The target is riboflavin synthase from Chlorobiales.

Target sequence: MFTGIIKDVGRVRGVTRRQGGLRLRVEYSNTTEFSNLSVDESISINGVCQTVVALGEGWFEVDTVEETLAKTTLGSLQNGALVNLERALRPLDRLGGHFVLGHVDCAATVLEIRELGSSREFWIAFPEAFSPFIVSAGSITIDGISLTVAKLKEQLFAVAVIPFTFAHTTINELRPGRQVNLEFDILGKYVARQLGNASSSGQSDSKISETWLQEHGF

Starting minibinder sequence: MSEEEEEEERRKKLLEAYKTLKDNARKRLEDLEEAIEMLEEEIERMEEEEDEDDEEAREELEETKELLESFKEGYKKYKKAYKDLKREIKKLQ

Predicted starting complex, target first:
């Protein structure tokens, strides 16, 4: 489990084709946060949950399967690319952000970036199929960053990015046309389920199914 | 595993899921309450300093009011979800 509070901006230093996927080597710079990584620990890379398989001084490696490469921006990473890093929550960690599984729902396109005084407004296009999962004033994860939906239209939403987040994440590298990983808030998915049940001719199934649990990482 | 053991394990998983969602909803409501208060204070300040000839200031005030209403609508939805989750948890306990 993650929070969407980015702890480092890492850099891809190796992309090696393996049977059934890629091995990624990622350098980190925040040694205070990452010097005690363990093999088998979960780490978020641009919002994609991956398992550490190897370690060295200032770096770790993960194996990324083809399904993940096809569904996320991880398949487009090249040497030198910057990535947002977050370690999975530990029992004593303080919570911030929101509940983030690290299960990317889709890749989406940055359409426009507007300057608003000291902050920036990022407009993101998303596939129509995901419209029910976005809630105004709700949380969303963009490349592993927990952000609040400030404005919402049919197939577009906007987030406001404060200077700290802009300076300390890869969001400062984004330009119109760039792809980002989206994970919709699990609470928004629950709200969407409740609204759909209420409108289905009085037949209400407020219970969460086993299928829903599996789809959402429980 | 017997059918009874499978049913109890399913109940525990479902209870865990509802508790996680409830805690997320509570956190979101707390954050929204703070954000709404900050927006209301900002709007009051902007209205006290309003210059009718400053079109940028008037547009910024209007956008801030729209954001406030958006957050209030979100708050209502999460409040309803929170109450529903509490009810579902009680049924499983």
């Amino acid at each position: 489990m993650f929070t969407g509070i980015i702890k480092d901006v890492g850099r891809v230093r190796g992309v090696t084709r393996r049977q059934g996927g890629l091995r990624l080597r990622v350098e980190y710079s925040n040694t205070t946060e990452f010097s005690n990584l363990s093999v088998d620990e979960s780490i978020s890379i641009n919002g994609v949950c991956q398992t550490v398989v190897a370690l060295g001084e200032g770096w770790f490696e993960v194996d990324t399967v083809e399904e993940t490469l096809a569904k996320t921006t991880l398949g487009s990473l090249q040497n030198g690319a910057l990535v947002n890093l977050e370690r999975a929550l530990r029992p004593l960690d303080r919570l911030g952000g929101h509940f983030v599984l690290g299960h990317v729902d889709c890749a989406a396109t940055v359409l426009e970036i507007r300057e608003l005084g000291s902050s920036r407004e990022f407009w993101i296009a998303f596939p129509e199929a995901f419209s029910p999962f976005i809630v105004s004033a709700g949380s969303i994860t963009i490349d592993g960053i927990s952000l609040t939906v400030a404005k919402l239209k049919e197939q577009l939403f906007a987030v406001a990015v404060i200077p700290f987040t802009f300076a300390h994440t890869t969001i400062n590298e984004l330009r119109p046309g760039r792809q980002v990983n989206l994970e919709f808030d699990i609470l928004g998915k629950y709200v969407a389920r409740q609204l759909g049940n209420a409108s289905s001719s009085g037949q209400s199934d407020s219970k969460i199914s086993e299928t829903w649990l599996q789809e959402h990482g429980f | 595993m017997s059918e009874e053991e499978e049913e109890e394990e399913r109940r525990k998983k479902l209870l865990e899921a509802y508790k996680t969602l409830k805690d997320n909803a509570r956190k979101r409501l707390e954050d929204l309450e703070e954000a709404i208060e900050m927006l209301e204070e900002e709007i009051e300040r902007m209205e006290e300093e309003e210059d009718e000839d400053d079109e940028e200031a008037r547009e910024e005030l209007e956008e801030t009011k729209e954001l406030l209403e958006s957050f209030k609508e979100g708050y209502k939805k999460y409040k309803k979800a929170y109450k529903d989750l509490k009810r579902e948890i009680k049924k499983l306990q």

All structures and binding changes described here are computed predictions, not experimental observations.

## Candidate 1: K27M

K27M replaces a lysine in the binder's first helix with uncharged methionine. The starting design has no reliable placement on the target, so Lys27 has no assignable contacts. The edit is predicted to leave binding about the same. Placement stays uncertain, and the starting sequence remains the working design.

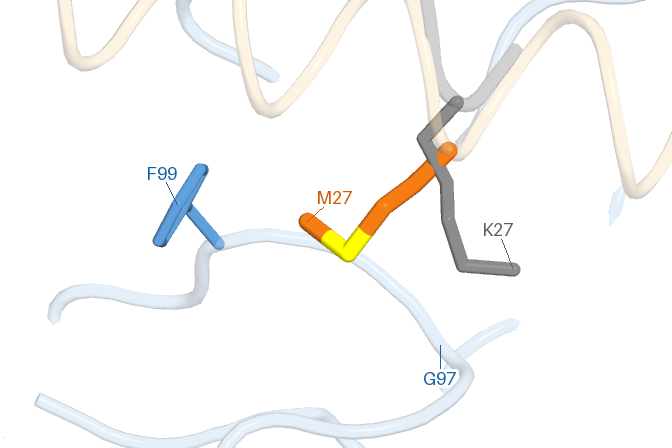
K27M, with the old side chain in gray, the new one in orange, and target Gly97 and Phe99 in blue. Here and below, any dashes link polar atoms that lie close in one sampled model; the text counts only contacts that most of the models share.

## Candidate 2: Y18D

Y18D trades a first-helix aromatic ring, its partners likewise unknown, for a short acidic side chain. It is expected neither to help nor to hurt. The complex is still too uncertain to interpret, and Tyr18 stays.

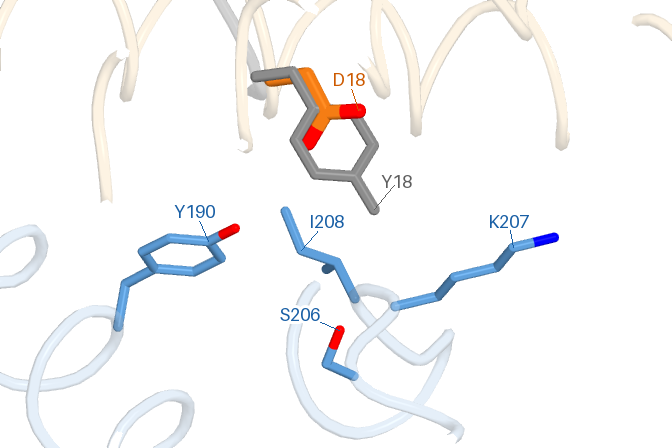
Y18D with target Tyr190, Ser206, Lys207 and Ile208.

## Candidate 3: A17V

A17V enlarges a first-helix alanine that has no established contacts. Predicted binding hardly moves. The added bulk does not settle the binder on the target, and the edit is dropped.

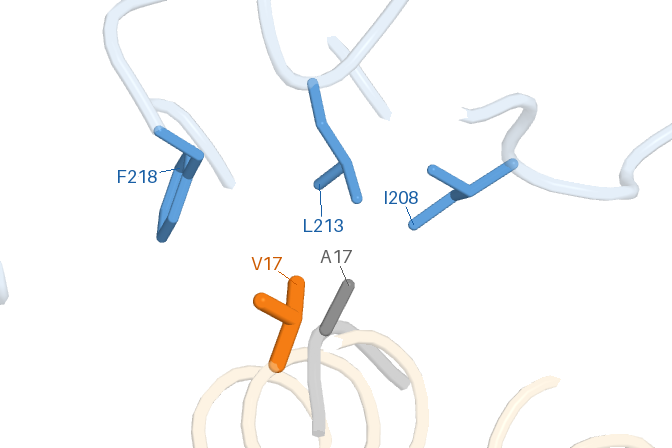
A17V with target Ile208, Leu213 and Phe218.

## Candidate 4: A25V and S70G

A25V adds bulk to the first helix, while S70G removes a side chain from the second. Neither old residue has defined partners. Together they are predicted to diminish binding and are set aside. Without a dependable complex, contacts cannot explain the loss.

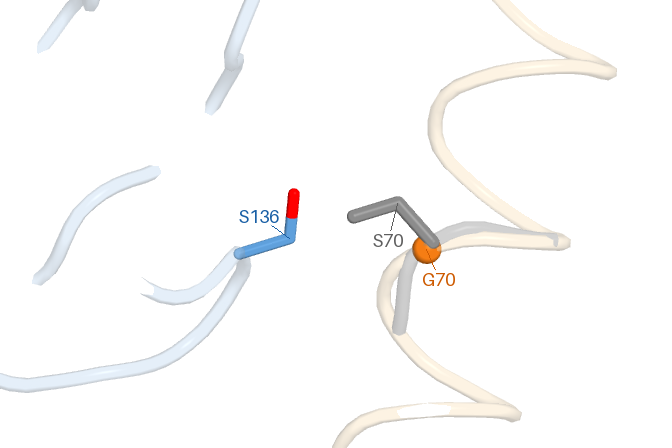
S70G with target Ser136, the old binder superimposed on the new placement.

## Candidate 5: Y78H and L85V

Y78H and L85V shrink two second-helix residues whose contacts are undefined. The pair is predicted to be harmless but no improvement. His78 rests against target Leu187 and Val85 against target Tyr190, yet these contacts bring no evident advantage, so the working design is unchanged.

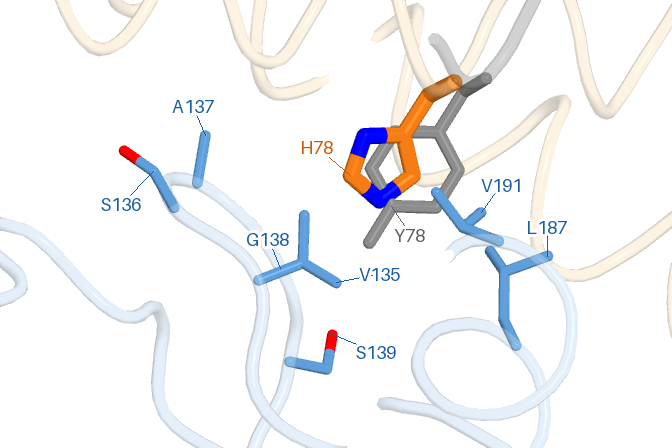
Y78H with target Val135 through Ser139, Leu187 and Val191.

## Candidate 6: F71H

F71H exchanges a second-helix phenylalanine, also without assignable partners, for a smaller, polar ring. This edit is predicted to boost binding greatly, and the candidate becomes the working design.

The binder now takes a defined position, with His71 against target Ala137. That alanine lies in a stretch of small residues, Ser136 to Ser139, where backbone and hydroxyl groups may be within reach. Histidine plausibly suits such a surface better than a wholly nonpolar ring, although this contact alone does not explain so large a gain.

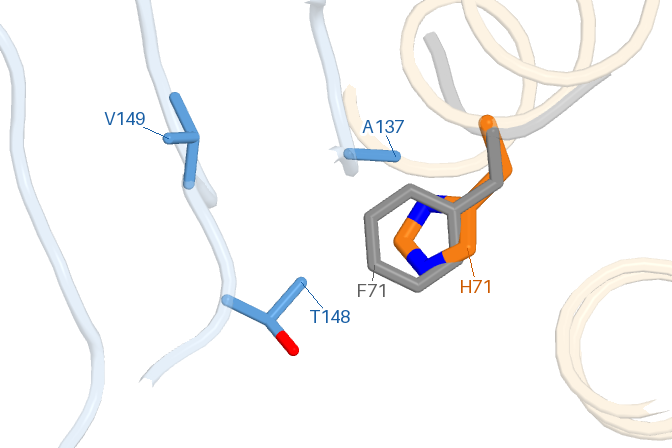
F71H with target Ala137, Thr148 and Val149.

## Candidate 7: A17L and D84E

A17L enlarges an alanine that touches target Phe218. D84E lengthens a second-helix aspartate that hydrogen-bonds to target Tyr190 and lies against Gln194. The combination is expected to hurt badly and is discarded.

The binder loses its defined position. Leucine may crowd the target, or glutamate may carry its carboxylate past the hydrogen-bonding partner; the two effects cannot be separated here.

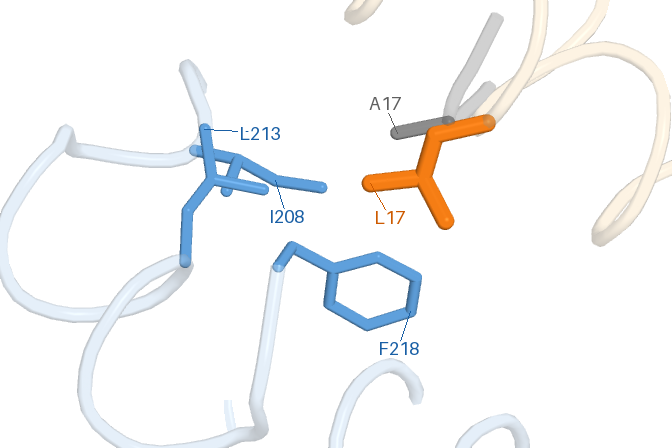
A17L with target Ile208, Leu213 and Phe218.

## Candidate 8: L14F, R28K and S70G

L14F alters a first-helix leucine that contacts target Ile208 and Leu213. R28K replaces an arginine that grazes target Gly138 and Ser139, and S70G a serine that brushes target Ser136, Ala137 and Ala150. The set is predicted to be helpful, and all three edits enter the working design.

Phe14 keeps the leucine's partners and adds target Ser209 and Glu210. Lys28 hydrogen-bonds to the backbone of target Ala137 and lies against Gly138, while Gly70 only skims target Ser136 and Ala137. Broader packing and the new bond may outweigh a lost hydrogen bond between binder Tyr78 and target Asp185, but no single edit can take the credit.

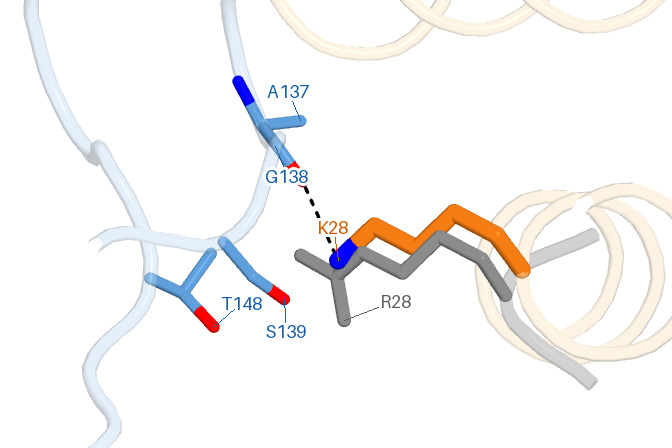
R28K with target Ala137, Gly138, Ser139 and Thr148.

## Candidate 9: Y78E

Y78E puts an acid in place of a ring that sits against target Val135, Gly138 and Leu187. It is predicted to diminish binding sharply, so Tyr78 stays. The binder can no longer be placed reliably. Glutamate probably gives up the ring's packing and brings a charge against largely nonpolar groups that cannot replace its surrounding water.

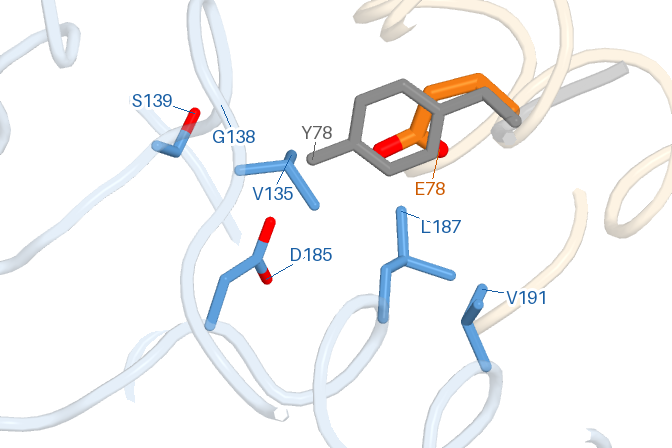
Y78E with target Val135, Gly138, Ser139, Asp185, Leu187 and Val191.

## Candidate 10: A17I

A17I installs a branched side chain where alanine meets target Phe218. The edit is predicted to be harmful and is not kept.

Ile17 reaches both Leu213 and Phe218 of the target, but its neighbors pay for it: binder Phe14, Thr20 and Leu21 lose contact with target Ile208, Phe218 and Trp212, respectively. The larger residue seems to act as a wedge, gaining contact locally while loosening the surrounding interface.

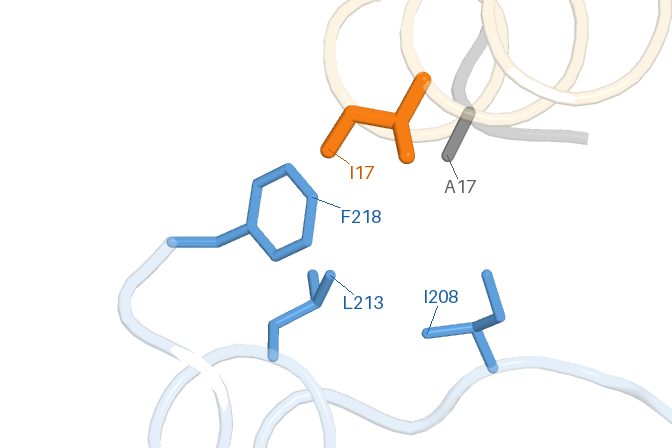
A17I with target Ile208, Leu213 and Phe218.

## Candidate 11: N24F, A25Q and G74V

N24F, A25Q and G74V all add volume. Binder Asn24 touches target Phe99 and Leu187, Ala25 touches the same leucine, and Gly74 in the second helix lightly meets target Val135 and Ser136. These edits are expected to hurt severely, and none is retained. No dependable complex remains. Overcrowding is a reasonable inference, though the responsible position is unknown.

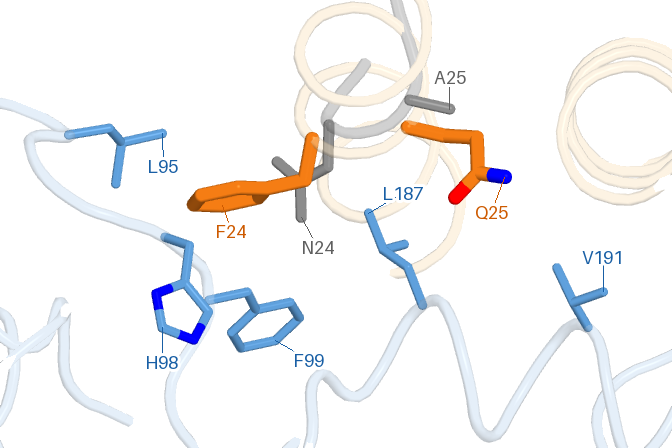
N24F and A25Q with target Leu95, His98, Phe99, Leu187 and Val191.

## Candidate 12: A25V

A25V now appears alone, at the alanine facing target Leu187. The prediction is for essentially unchanged binding. Val25 keeps that contact, and binder Leu21 gains one with target Phe218. There appears to be room for a modest nonpolar addition but little reward, and the working design keeps Ala25.

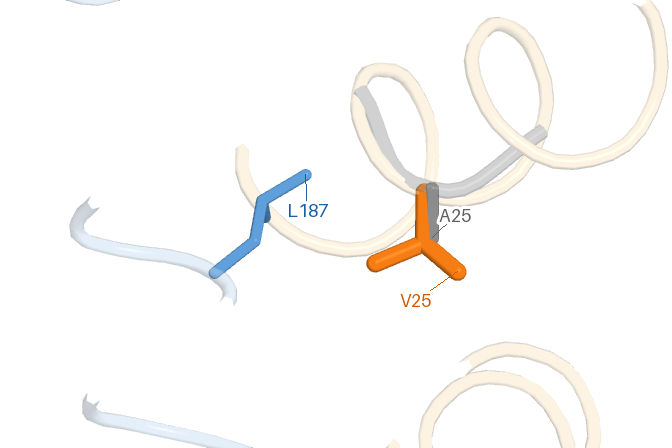
A25V with target Leu187.

## Candidate 13: F14Y

F14Y adds a hydroxyl to the ring lying across target Ile208, Ser209, Glu210 and Leu213. It is predicted to be neutral, and Phe14 stays.

Tyr14 hydrogen-bonds to the backbone of target Ile208 and Glu210, and binder Tyr78 reaches target Val191. However, binder Asn24 and Lys77 lose target Leu187 and Val135, respectively. These changes may cancel, and new hydrogen bonds often yield little when they merely replace bonds to water.

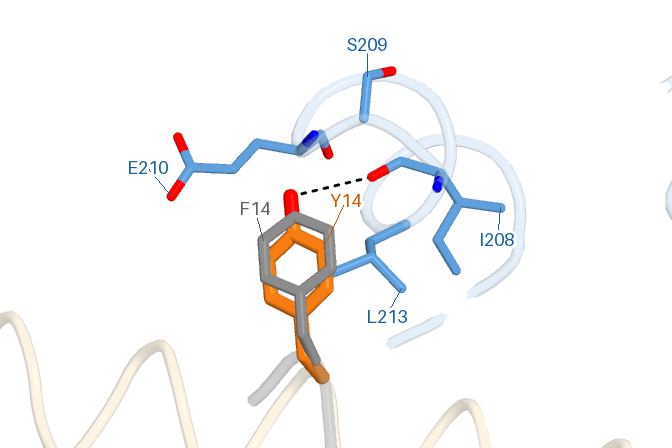
F14Y with target Ile208, Ser209, Glu210 and Leu213.

## Candidate 14: K13Y and N24L

K13Y replaces a first-helix lysine touching target Leu213, and N24L replaces the asparagine against target Phe99 and Leu187. The pair is predicted to boost binding and joins the working design.

Tyr13 spreads over target Glu210, Leu213 and Phe218 and hydrogen-bonds to the Phe218 backbone. Leu24 keeps the asparagine's partners while matching their nonpolar character. Nearby, binder Ala17 gains target Leu213, and binder Leu21 exchanges target Trp212 for Phe218. Better hydrophobic packing from either edit, or both, could account for the gain.

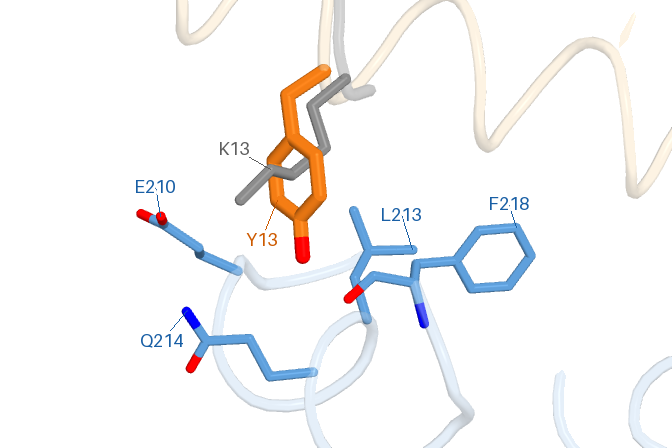
K13Y with target Glu210, Leu213, Gln214 and Phe218.

## Candidate 15: E6R, E56A and L85I

E6R and E56A alter glutamates, one in each helix, that make no lasting contact with the target. L85I reshapes a leucine resting on target Tyr190. Little change in binding is expected, and the edits are left behind. Arg6 and Ala56 remain unengaged, while Ile85 keeps the contact with target Tyr190, which binder Tyr18 now also touches. The interface chemistry is probably too similar to matter.

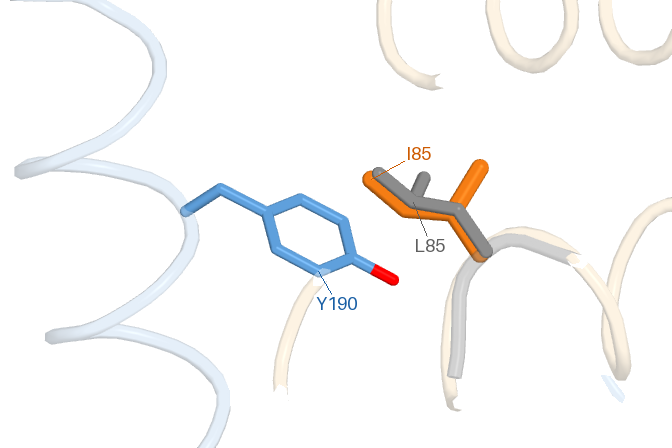
L85I with target Tyr190.

## Candidate 16: K77T

K77T shortens a second-helix residue lying against target Val135 and Val191. The edit is expected to help and is carried forward.

Thr77 touches the same valines, perhaps fitting them more snugly and without a charge. Elsewhere, hydrogen bonds form between binder Tyr18 and target Ser206, the binder's Gly70 backbone and target Ser136, and binder Tyr78 and target Asp185, although binder Ala81 loses target Tyr190. This pattern suggests that the smaller residue lets the whole binder settle differently.

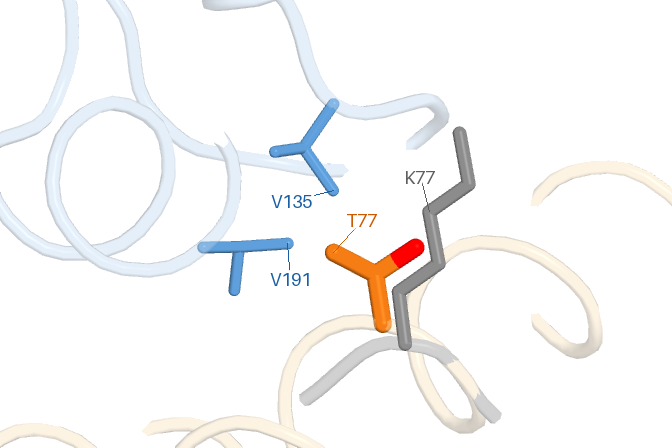
K77T with target Val135 and Val191.

## The final design and the target's preferences

Candidate 16 is the best design overall. It carries K13Y, L14F, N24L, R28K, S70G, F71H and K77T, has a confidently modelled interface, and is predicted to bind far better than the starting design.

Final sequence: MSEEEEEEERRKYFLEAYKTLKDLARKKLEDLEEAIEMLEEEIERMEEEEDEDDEEAREELEETKELLEGHKEGYKTYKKAYKDLKREIKKLQ

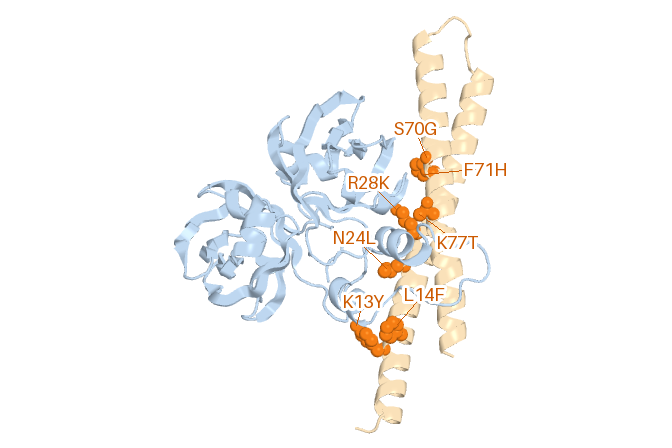
The final complex, with the target in pale blue, the binder in pale orange, and side chains that differ from the start as orange spheres.

On the binder's first helix, the predictions favor aromatic residues at positions 13 and 14, covering the target's Ile208, Glu210, Leu213 and Phe218. Nonpolar residues at 21, 24 and 25 extend this surface over target Ile186, Tyr190, Phe99 and Leu187, and Lys28 supplies a hydrogen bond, to target Ser139 in the final complex. The edits at 13, 14, 24 and 28, like the glycine at 70, come in groups, so their individual worth is uncertain.

On the second helix, the clearest predicted preferences are histidine at 71 against target Ala137, compact and uncharged threonine at 77 against target Val135 and Val191, and tyrosine at 78, which combines packing with hydrogen bonds to target Asp185 and the Ser139 backbone. Polar contacts flank this core: binder Glu63 forms a salt bridge with target Lys151, though it also lies near the like-charged Glu121, and binder Asp84 hydrogen-bonds to target Tyr190 and Gln194.

The predictions argue against glutamate at 78, a residue as bulky as isoleucine at 17, and simultaneous enlargement of 24, 25 and 74. They favor broad rings where the target offers surface to cover, and small side chains where the binder's helices appear to approach it closely.